The target was phosphinothricin N-acetyltransferase.

Target sequence: MPLIRPSRDEDVTAITAIYRHHVLTGTGTFEIDPPSEADMASRRADVLSKGLPYLVVEDEGRVIGFAYCNWFKPRPAYRFSAEDSIYMAPDAHRKGMGRALLAELCTQAERAGVRKFLAVIGDSGNAGSIGVHTAVGFNHVGVLKSCGWKFDRWLDVVMMEKPLGAADSTAPQ

Starting nanobody sequence: QLQLVESGGGLVQAGGSMRLSCAASRNIIVFVMGWHRQAPGKQRELVAKIWVEDTEYADSVKGRFTISRDNTKNTVYLQMNSLKVEDTAVYYCAARGLVDGQDYWGQGTQVTVSS

Modelled complex:
Amino acid sequence: MPLIRPSRDEDVTAITAIYRHHVLTGTGTFEIDPPSEADMASRRADVLSKGLPYLVVEDEGRVIGFAYCNWFKPRPAYRFSAEDSIYMAPDAHRKGMGRALLAELCTQAERAGVRKFLAVIGDSGNAGSIGVHTAVGFNHVGVLKSCGWKFDRWLDVVMMEKPLGAADSTAPQ
Amino acid sequence: QLQLVESGGGLVQAGGSMRLSCAASRNIIVFVMGWHRQAPGKQRELVAKIWVEDTEYADSVKGRFTISRDNTKNTVYLQMNSLKVEDTAVYYCAARGLVDGQDYWGQGTQVTVSS
Repeated sequence: MPLIRPSRDEDVTAITAIYRHHVLTGTGTFEIDPPSEADMASRRADVLSKGLPYLVVEDEGRVIGFAYCNWFKPRPAYRFSAEDSIYMAPDAHRKGMGRALLAELCTQAERAGVRKFLAVIGDSGNAGSIGVHTAVGFNHVGVLKSCGWKFDRWLDVVMMEKPLGAADSTAPQ
Repeated sequence: QLQLVESGGGLVQAGGSMRLSCAASRNIIVFVMGWHRQAPGKQRELVAKIWVEDTEYADSVKGRFTISRDNTKNTVYLQMNSLKVEDTAVYYCAARGLVDGQDYWGQGTQVTVSS
């Protein structure tokens, strides 16, 4: 049975391999060159240094997906608004695991004081990612047309958002 | 922590139908939900479980019972059709957490099928 847990240092190898697949074959990231394990370890350390969640889903001893969030922009005014990132291994065929992982990410980000999640989804044809975010309670905001270039074509960005915790009804701490 | 409360049990004649409900105290999206039963003098056995969109059934109930979930109500259901006297048992709602790996159990509800 799969288990959702905090990432560990030894997970970075598997995380890097999963992300490499999505960099090379998909539109869910606009990166073109796969980052090294050292780059991915550094990115993970940055997330954790802010007290933000970096999660994996493990099935039978194998990491089959990961998710994290970070400030929407690297500016302190965004410290309560985070962009989510979620990636499943290409052979992770259990439907709804992405949904469960994103739901737990929302829960842990809320505990960490995040008041809003933002989803930056490439491309408008990415029905899987749009569907996962919709199922967890994200609302559609809009589409930035033709703002990415990958696989010799223009790609859209779909923007979605979800309020967390008290949202904007109280001052954040 | 997760609290599970079953309802809908009781007495029913063979060939009849009954629907059990299980109310969870929080969002169930990160849990594998299920129903188990224990007949007098027997071990507790899995009846059905639901993993997001996937379902599994014990062979003895396949085609007669249907498990479903309503995530907006944090509720899991067991629709039991074509009931047999052999279905008489205490039925337990169960959950396994995807985050903590722990099992959670309801108190159980009696289902009695009379001939």

Every structure described here is a computed model, and every binding outcome is a prediction rather than a measurement.

In the first round, grafting V99R onto the starting nanobody greatly loosened its predicted grip on the target. Val99, in the binder's CDR3 loop, had rested against Glu104 on a target helix. Arginine might seem a natural partner for glutamate, but the variant could not be placed reliably on the target, perhaps because the long side chain did not fit. The starting design remained the parent sequence, the best so far and the base for the next mutations.

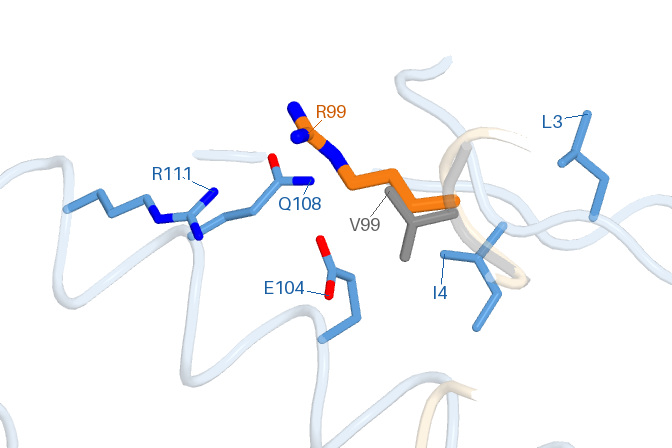
V99R is shown with the old side chain in gray, the new one in orange, and target residues including Glu104, Gln108 and Arg111 in blue. These views use one predicted model apiece and draw its polar contacts as dashes; the text follows the consensus of the predictions, so the two can differ.

The CDR3 mutations G97V and L98D were predicted to weaken binding severely and were dropped. Binder Gly97 had only grazed target Leu3, while Leu98 had packed against target Ile4 and formed a backbone-to-backbone hydrogen bond with it. No convincing binding arrangement emerged for the variant. Placing a charge against a hydrophobic partner is a plausible cause, though valine could also have strained the loop.

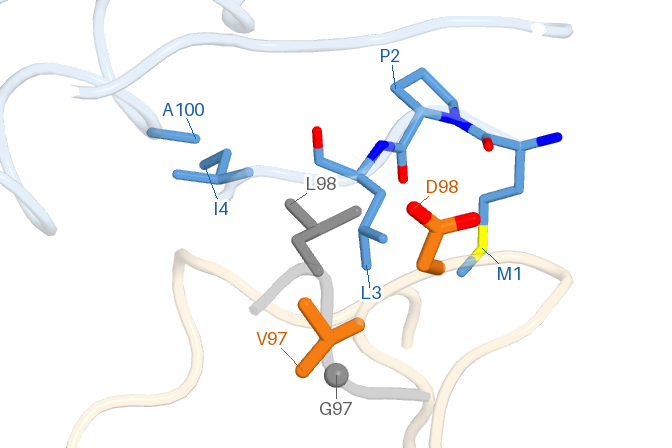
G97V and L98D are laid onto the earlier design's pose, near target residues Met1 to Ile4 and Ala100.

Round three examined E56D, in CDR2, and predicted binding was on a par with the parent sequence, which stayed in place. Neither acidic side chain made steady contact with the target. Elsewhere, binder Leu98 stopped packing against target Ile4, at no evident cost.

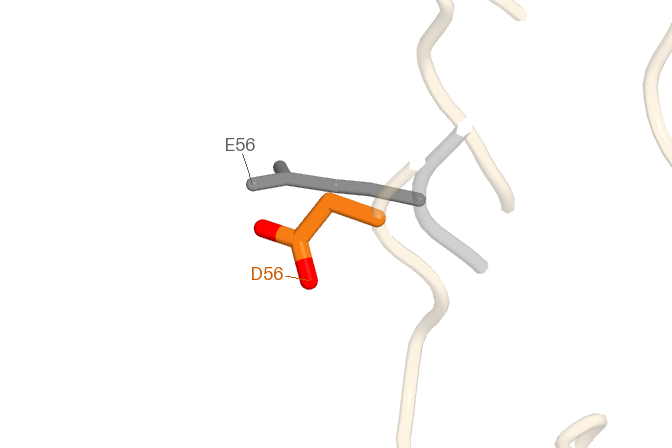
E56D is shown with no target residue close enough to draw.

The binder bearing V32M in CDR1 and L98I in CDR3 was predicted to engage the target less tightly than the parent sequence. Its Val32 and Leu98 had lain against target Met1 and Ile4, respectively, but the variant's position was too uncertain to read new contacts. Both replacements were hydrophobic, which suggests a problem of shape. Neither was kept.

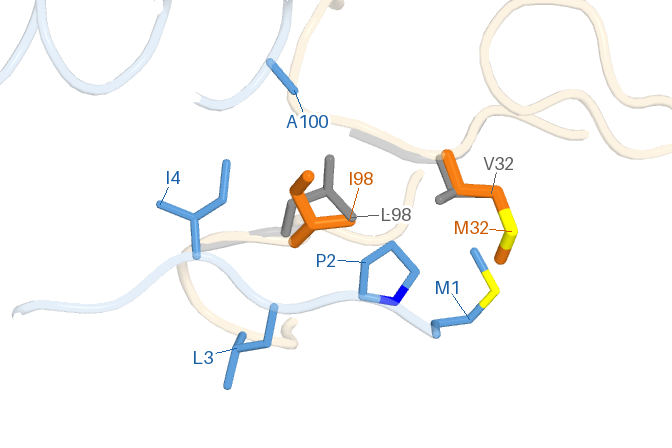
V32M and L98I appear with target residues Met1 to Ile4 and Ala100.

Once V32M was paired with V99T instead, modelled binding was about as before, and the parent sequence was retained. Binder Met32 lost valine's contact with target Met1, while Thr99, close to valine in size and shape, still met target Glu104. Since V32M was tolerated here, L98I looks the likelier source of the previous loss.

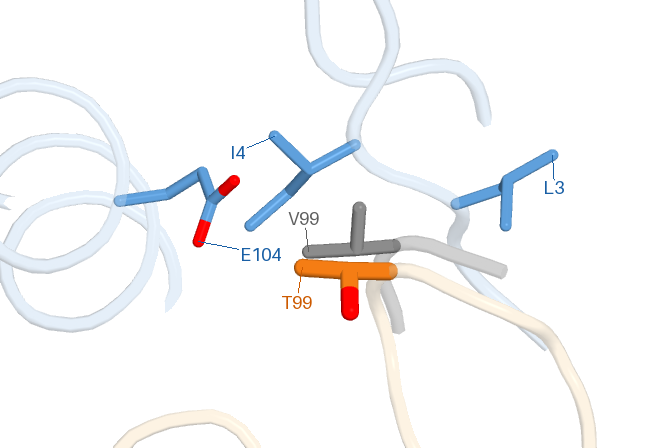
V99T is shown beside target Leu3, Ile4 and Glu104.

Upon the CDR2 mutations W51F and D54E, the complex was predicted to form more readily, and both entered the parent sequence. Binder Trp51 had touched target Pro2, Arg94 and Met97, whereas the smaller Phe51 settled against Gly96, Met97 and Ala100, around the start of a helix. Binder Asp54 had lacked a steady partner, but the longer Glu54 reached target Lys95 and hydrogen-bonded to its backbone. A better-seated ring, the extra reach or both could explain the gain.

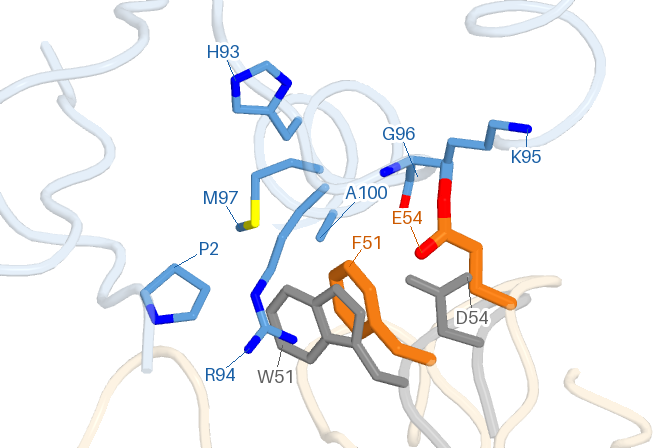
W51F and D54E are shown with target residues including Pro2, Arg94, Lys95, Gly96, Met97 and Ala100.

Adding G101L to this new parent sequence left its predicted grip essentially unchanged. In CDR3, Gly101 had only brushed target Leu3, and leucine packed against both Met1 and Leu3. The extra hydrophobic contact brought no clear benefit, and the mutation was set aside. The model also placed binder Arg26 near the like charge of target Arg111.

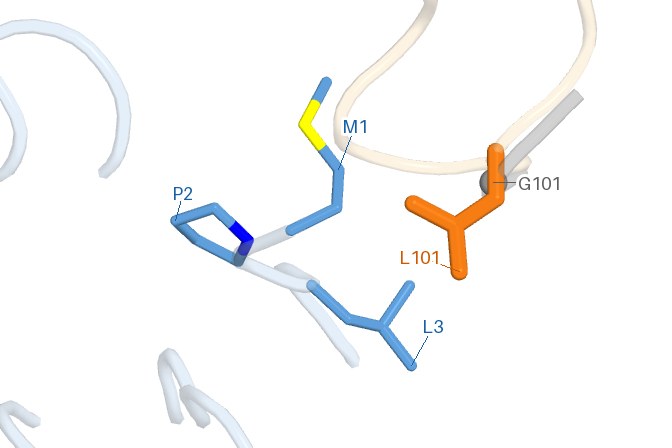
G101L appears next to target Met1, Pro2 and Leu3.

In round eight, V52D was predicted to strengthen binding and was carried forward. Val52, in CDR2, had packed against target Gly96 and Arg99. Aspartate preserved those contacts and added a salt bridge to Arg99, the likely source of the gain. The improvement came even though binder Glu54 lost its hydrogen bond to target Lys95, binder Leu98 lost contact with target Pro2, and binder Arg26 approached target Arg111.

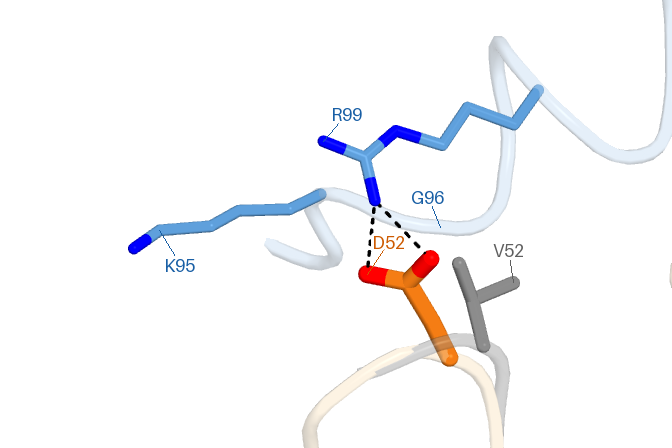
V52D is shown with target Lys95, Gly96 and Arg99.

The next variant combined the reversal D52V with G97S, and the result was a large predicted loss, so the parent sequence stood. Binder Val52 touched target Gly96 but no longer engaged Arg99, and binder Phe51 slipped away from Gly96. In CDR3, Ser97 merely grazed target Met1, where glycine had grazed Met1 and Leu3. Given round eight, the missing salt bridge probably mattered, although serine's share could not be separated.

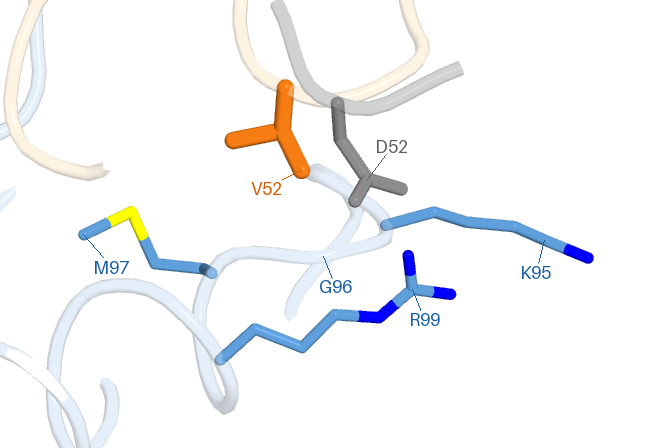
D52V is shown with target Lys95, Gly96, Met97 and Arg99.

A binder carrying I29L and V30F in CDR1 was expected to hold the target far less tightly than the parent sequence, and was discarded. Its Ile29 had lain along the target helix at Arg99, Ala100 and Ala103, with Val30 also against Ala100. The variant found no dependable placement. A phenylalanine ring may have been too bulky for such a close approach to the helix.

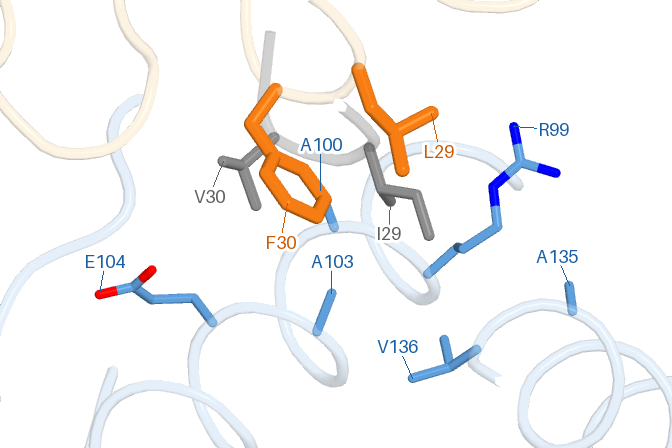
I29L and V30F appear with target Arg99, Ala100, Ala103, Glu104, Ala135 and Val136.

With I29Q and G101I in place, the nanobody was predicted to bind more loosely, and neither mutation was kept. Binder Gln29 still touched target Ala103 and hydrogen-bonded to the backbone of Ala135, but gave up packing against Arg99 and Ala100. Binder Ile101 found no steady partner, while Val30 gained contact with target Glu104. The new interactions may not have repaid the lost helix packing, though either mutation could have contributed.

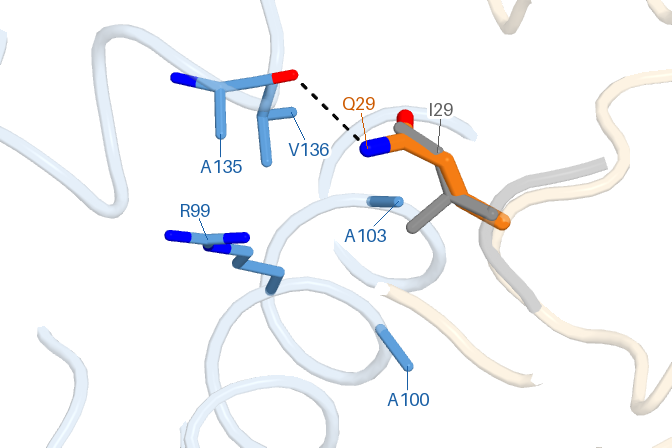
I29Q is shown among target Arg99, Ala100, Ala103, Ala135 and Val136.

After I29L and E54D, the modelled complex formed about as readily as before, leaving the parent sequence unchanged. Binder Leu29 shifted its packing to target Ala103 and Val136, and Asp54 kept the salt bridge that Glu54 had by now formed with target Arg94. Binder Asp52 gained a hydrogen bond to the backbone of target Gly96, while binder Glu53 lost its salt bridge to target Arg99. The tolerance of leucine here points toward V30F as the trouble in round ten.

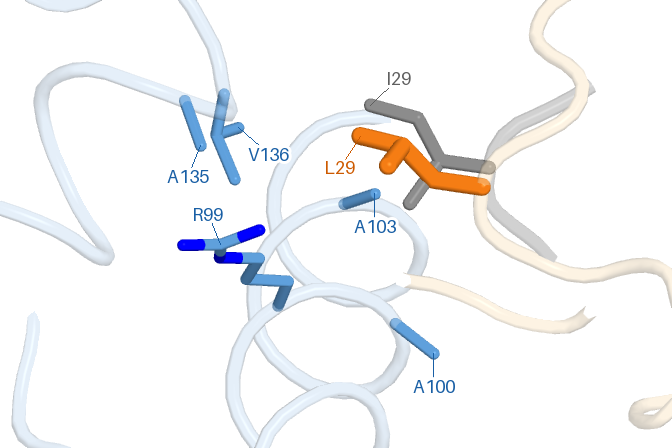
I29L is shown among target Arg99, Ala100, Ala103, Ala135 and Val136.

Grafting E54D and G101L onto the parent sequence made little difference to its predicted grip, and the pair was not retained. Binder Leu101 again covered target Met1 and Leu3, but this time Asp54 lost the bridge to target Arg94. Binder Arg26 also paired with target Glu104, and binder Val99 reached target Ile4. These gains and losses may have offset one another.

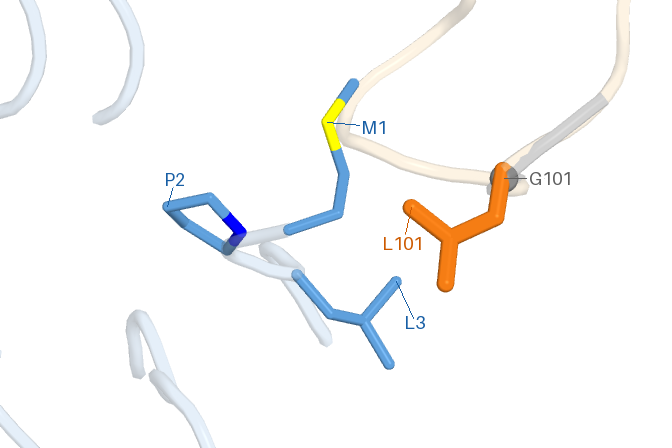
G101L is drawn beside target Met1, Pro2 and Leu3.

In round fourteen, V30I and E54Y were predicted to weaken binding and were rejected. Binder Ile30 met target Ala100 just as valine had, but the uncharged Tyr54 only skimmed target Arg94, giving up the salt bridge. Binder Glu53 also lost its bridge to target Arg99. Reduced charge pairing is a reasonable explanation, though added bulk at position 30 may have played a part.

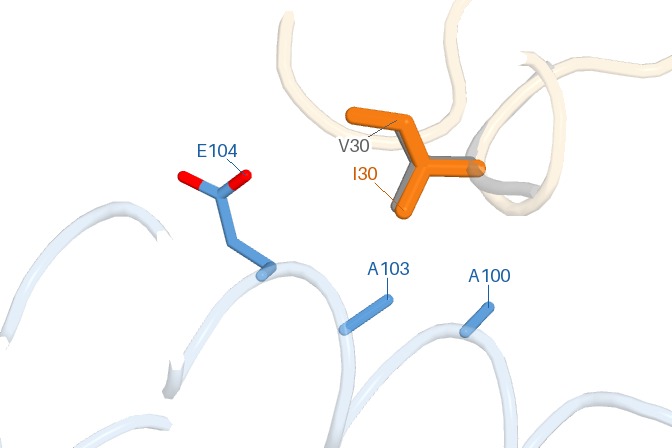
V30I appears with target Ala100, Ala103 and Glu104.

When G97S and G101L were examined together, the result was a predicted gain in binding, and this variant became the parent sequence. Both binder glycines had made only glancing contact with target Met1 and Leu3. Leu101 now packed against those residues, Ser97 had no steady target contact, and binder Glu53 lost its bridge to target Arg99. The contacts do not explain why this pair helped when earlier variants with either mutation had not. One possibility is that serine favored a CDR3 shape in which the leucine's packing paid off.

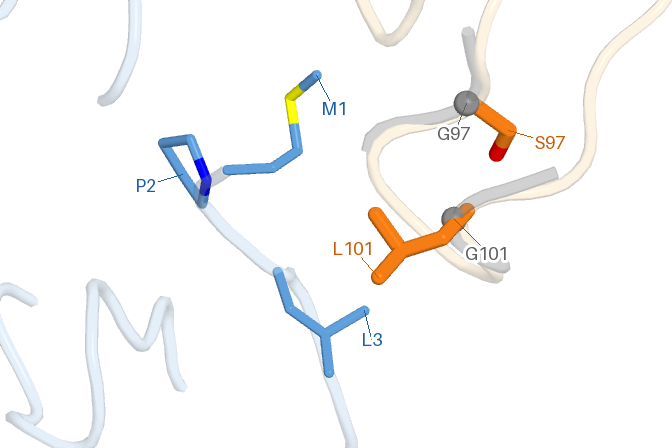
G97S and G101L are shown with target Met1, Pro2 and Leu3.

The binder bearing F51Y and V99Y was predicted to engage the target much less tightly than the parent sequence, which was kept. Binder Tyr51 hydrogen-bonded to the backbone of target Gly96 and stayed against Met97, but left Ala100. Binder Tyr99 spread across target Ile4, Arg5, Pro6 and Glu104, and binder Arg26 gained a salt bridge to that glutamate. Meanwhile, binder Val30, Val32 and Asp52 lost their packing against target Ala100, Met1 and Arg99, respectively. The larger side chains may have made their new contacts by levering the rest of the interface out of position.

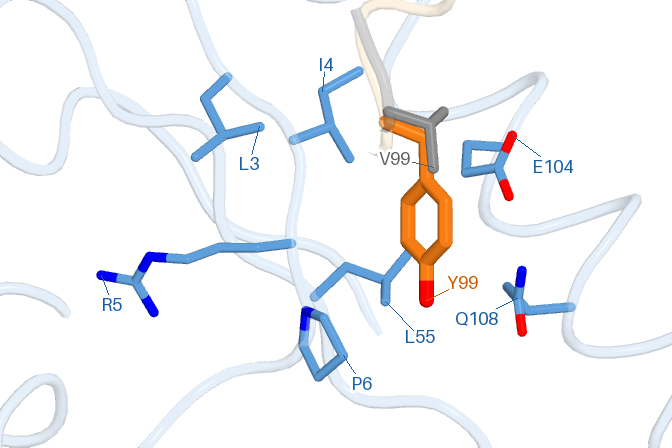
V99Y is shown with target residues including Ile4, Arg5, Pro6 and Glu104.

Once D103T was introduced into CDR3, predicted binding stayed about the same, and the mutation was not carried forward. Neither aspartate nor threonine made steady contact with the target, which probably explains why removing the charge mattered so little.

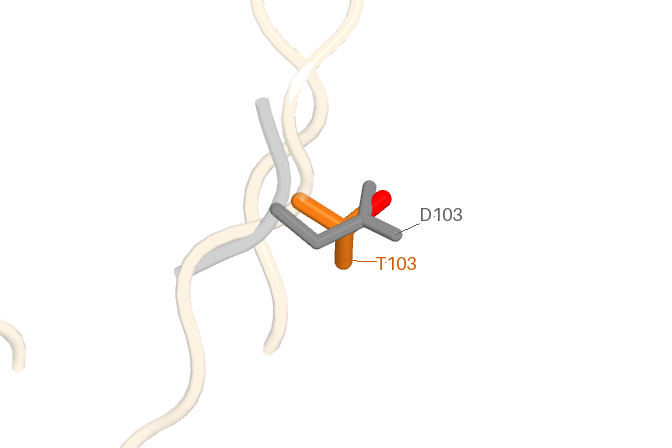
D103T is shown with no target residue near enough to include.

The best design overall came from round fifteen and carried W51F, V52D, D54E, G97S and G101L. It was predicted to bind far better than the starting nanobody, with moderate confidence in the modelled interface.

Final sequence: QLQLVESGGGLVQAGGSMRLSCAASRNIIVFVMGWHRQAPGKQRELVAKIFDEETEYADSVKGRFTISRDNTKNTVYLQMNSLKVEDTAVYYCAARSLVDLQDYWGQGTQVTVSS

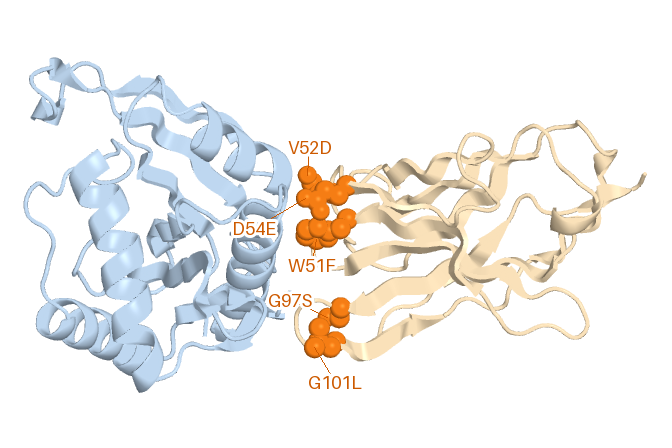
The whole final complex is shown with the target in pale blue, the binder in pale orange, and side chains that differ from the start as orange spheres.

For this target, the predictions favored a binder that combined compact hydrophobic packing with well-placed negative charge. Binder Ile29, Val30 and Phe51 covered the target surface from Gly96 to Ala103. Beside them, an aspartate at binder position 52 paired with target Arg99, the only improvement traced to a single mutation. An acidic side chain also appeared to suit binder position 54, within reach of target Arg94.

At the target's N-terminus, the models favored leucine at binder position 98, packing against target Met1 and Met97 while its backbone bonded to Ile4. Binder Val32 and Arg96 also rested against Met1, and binder Leu101 covered target Met1 and Leu3, helping only when accompanied by Ser97. Binder position 99, facing target Glu104, suited a small side chain such as valine or threonine.

The predictions argued against large side chains at binder positions 30 and 99, replacing Leu98, and removing the negative charge at 52 or 54, although most of those warnings came from paired mutations. Extra contacts alone were not enough to improve predicted binding, especially when they came at the expense of existing packing.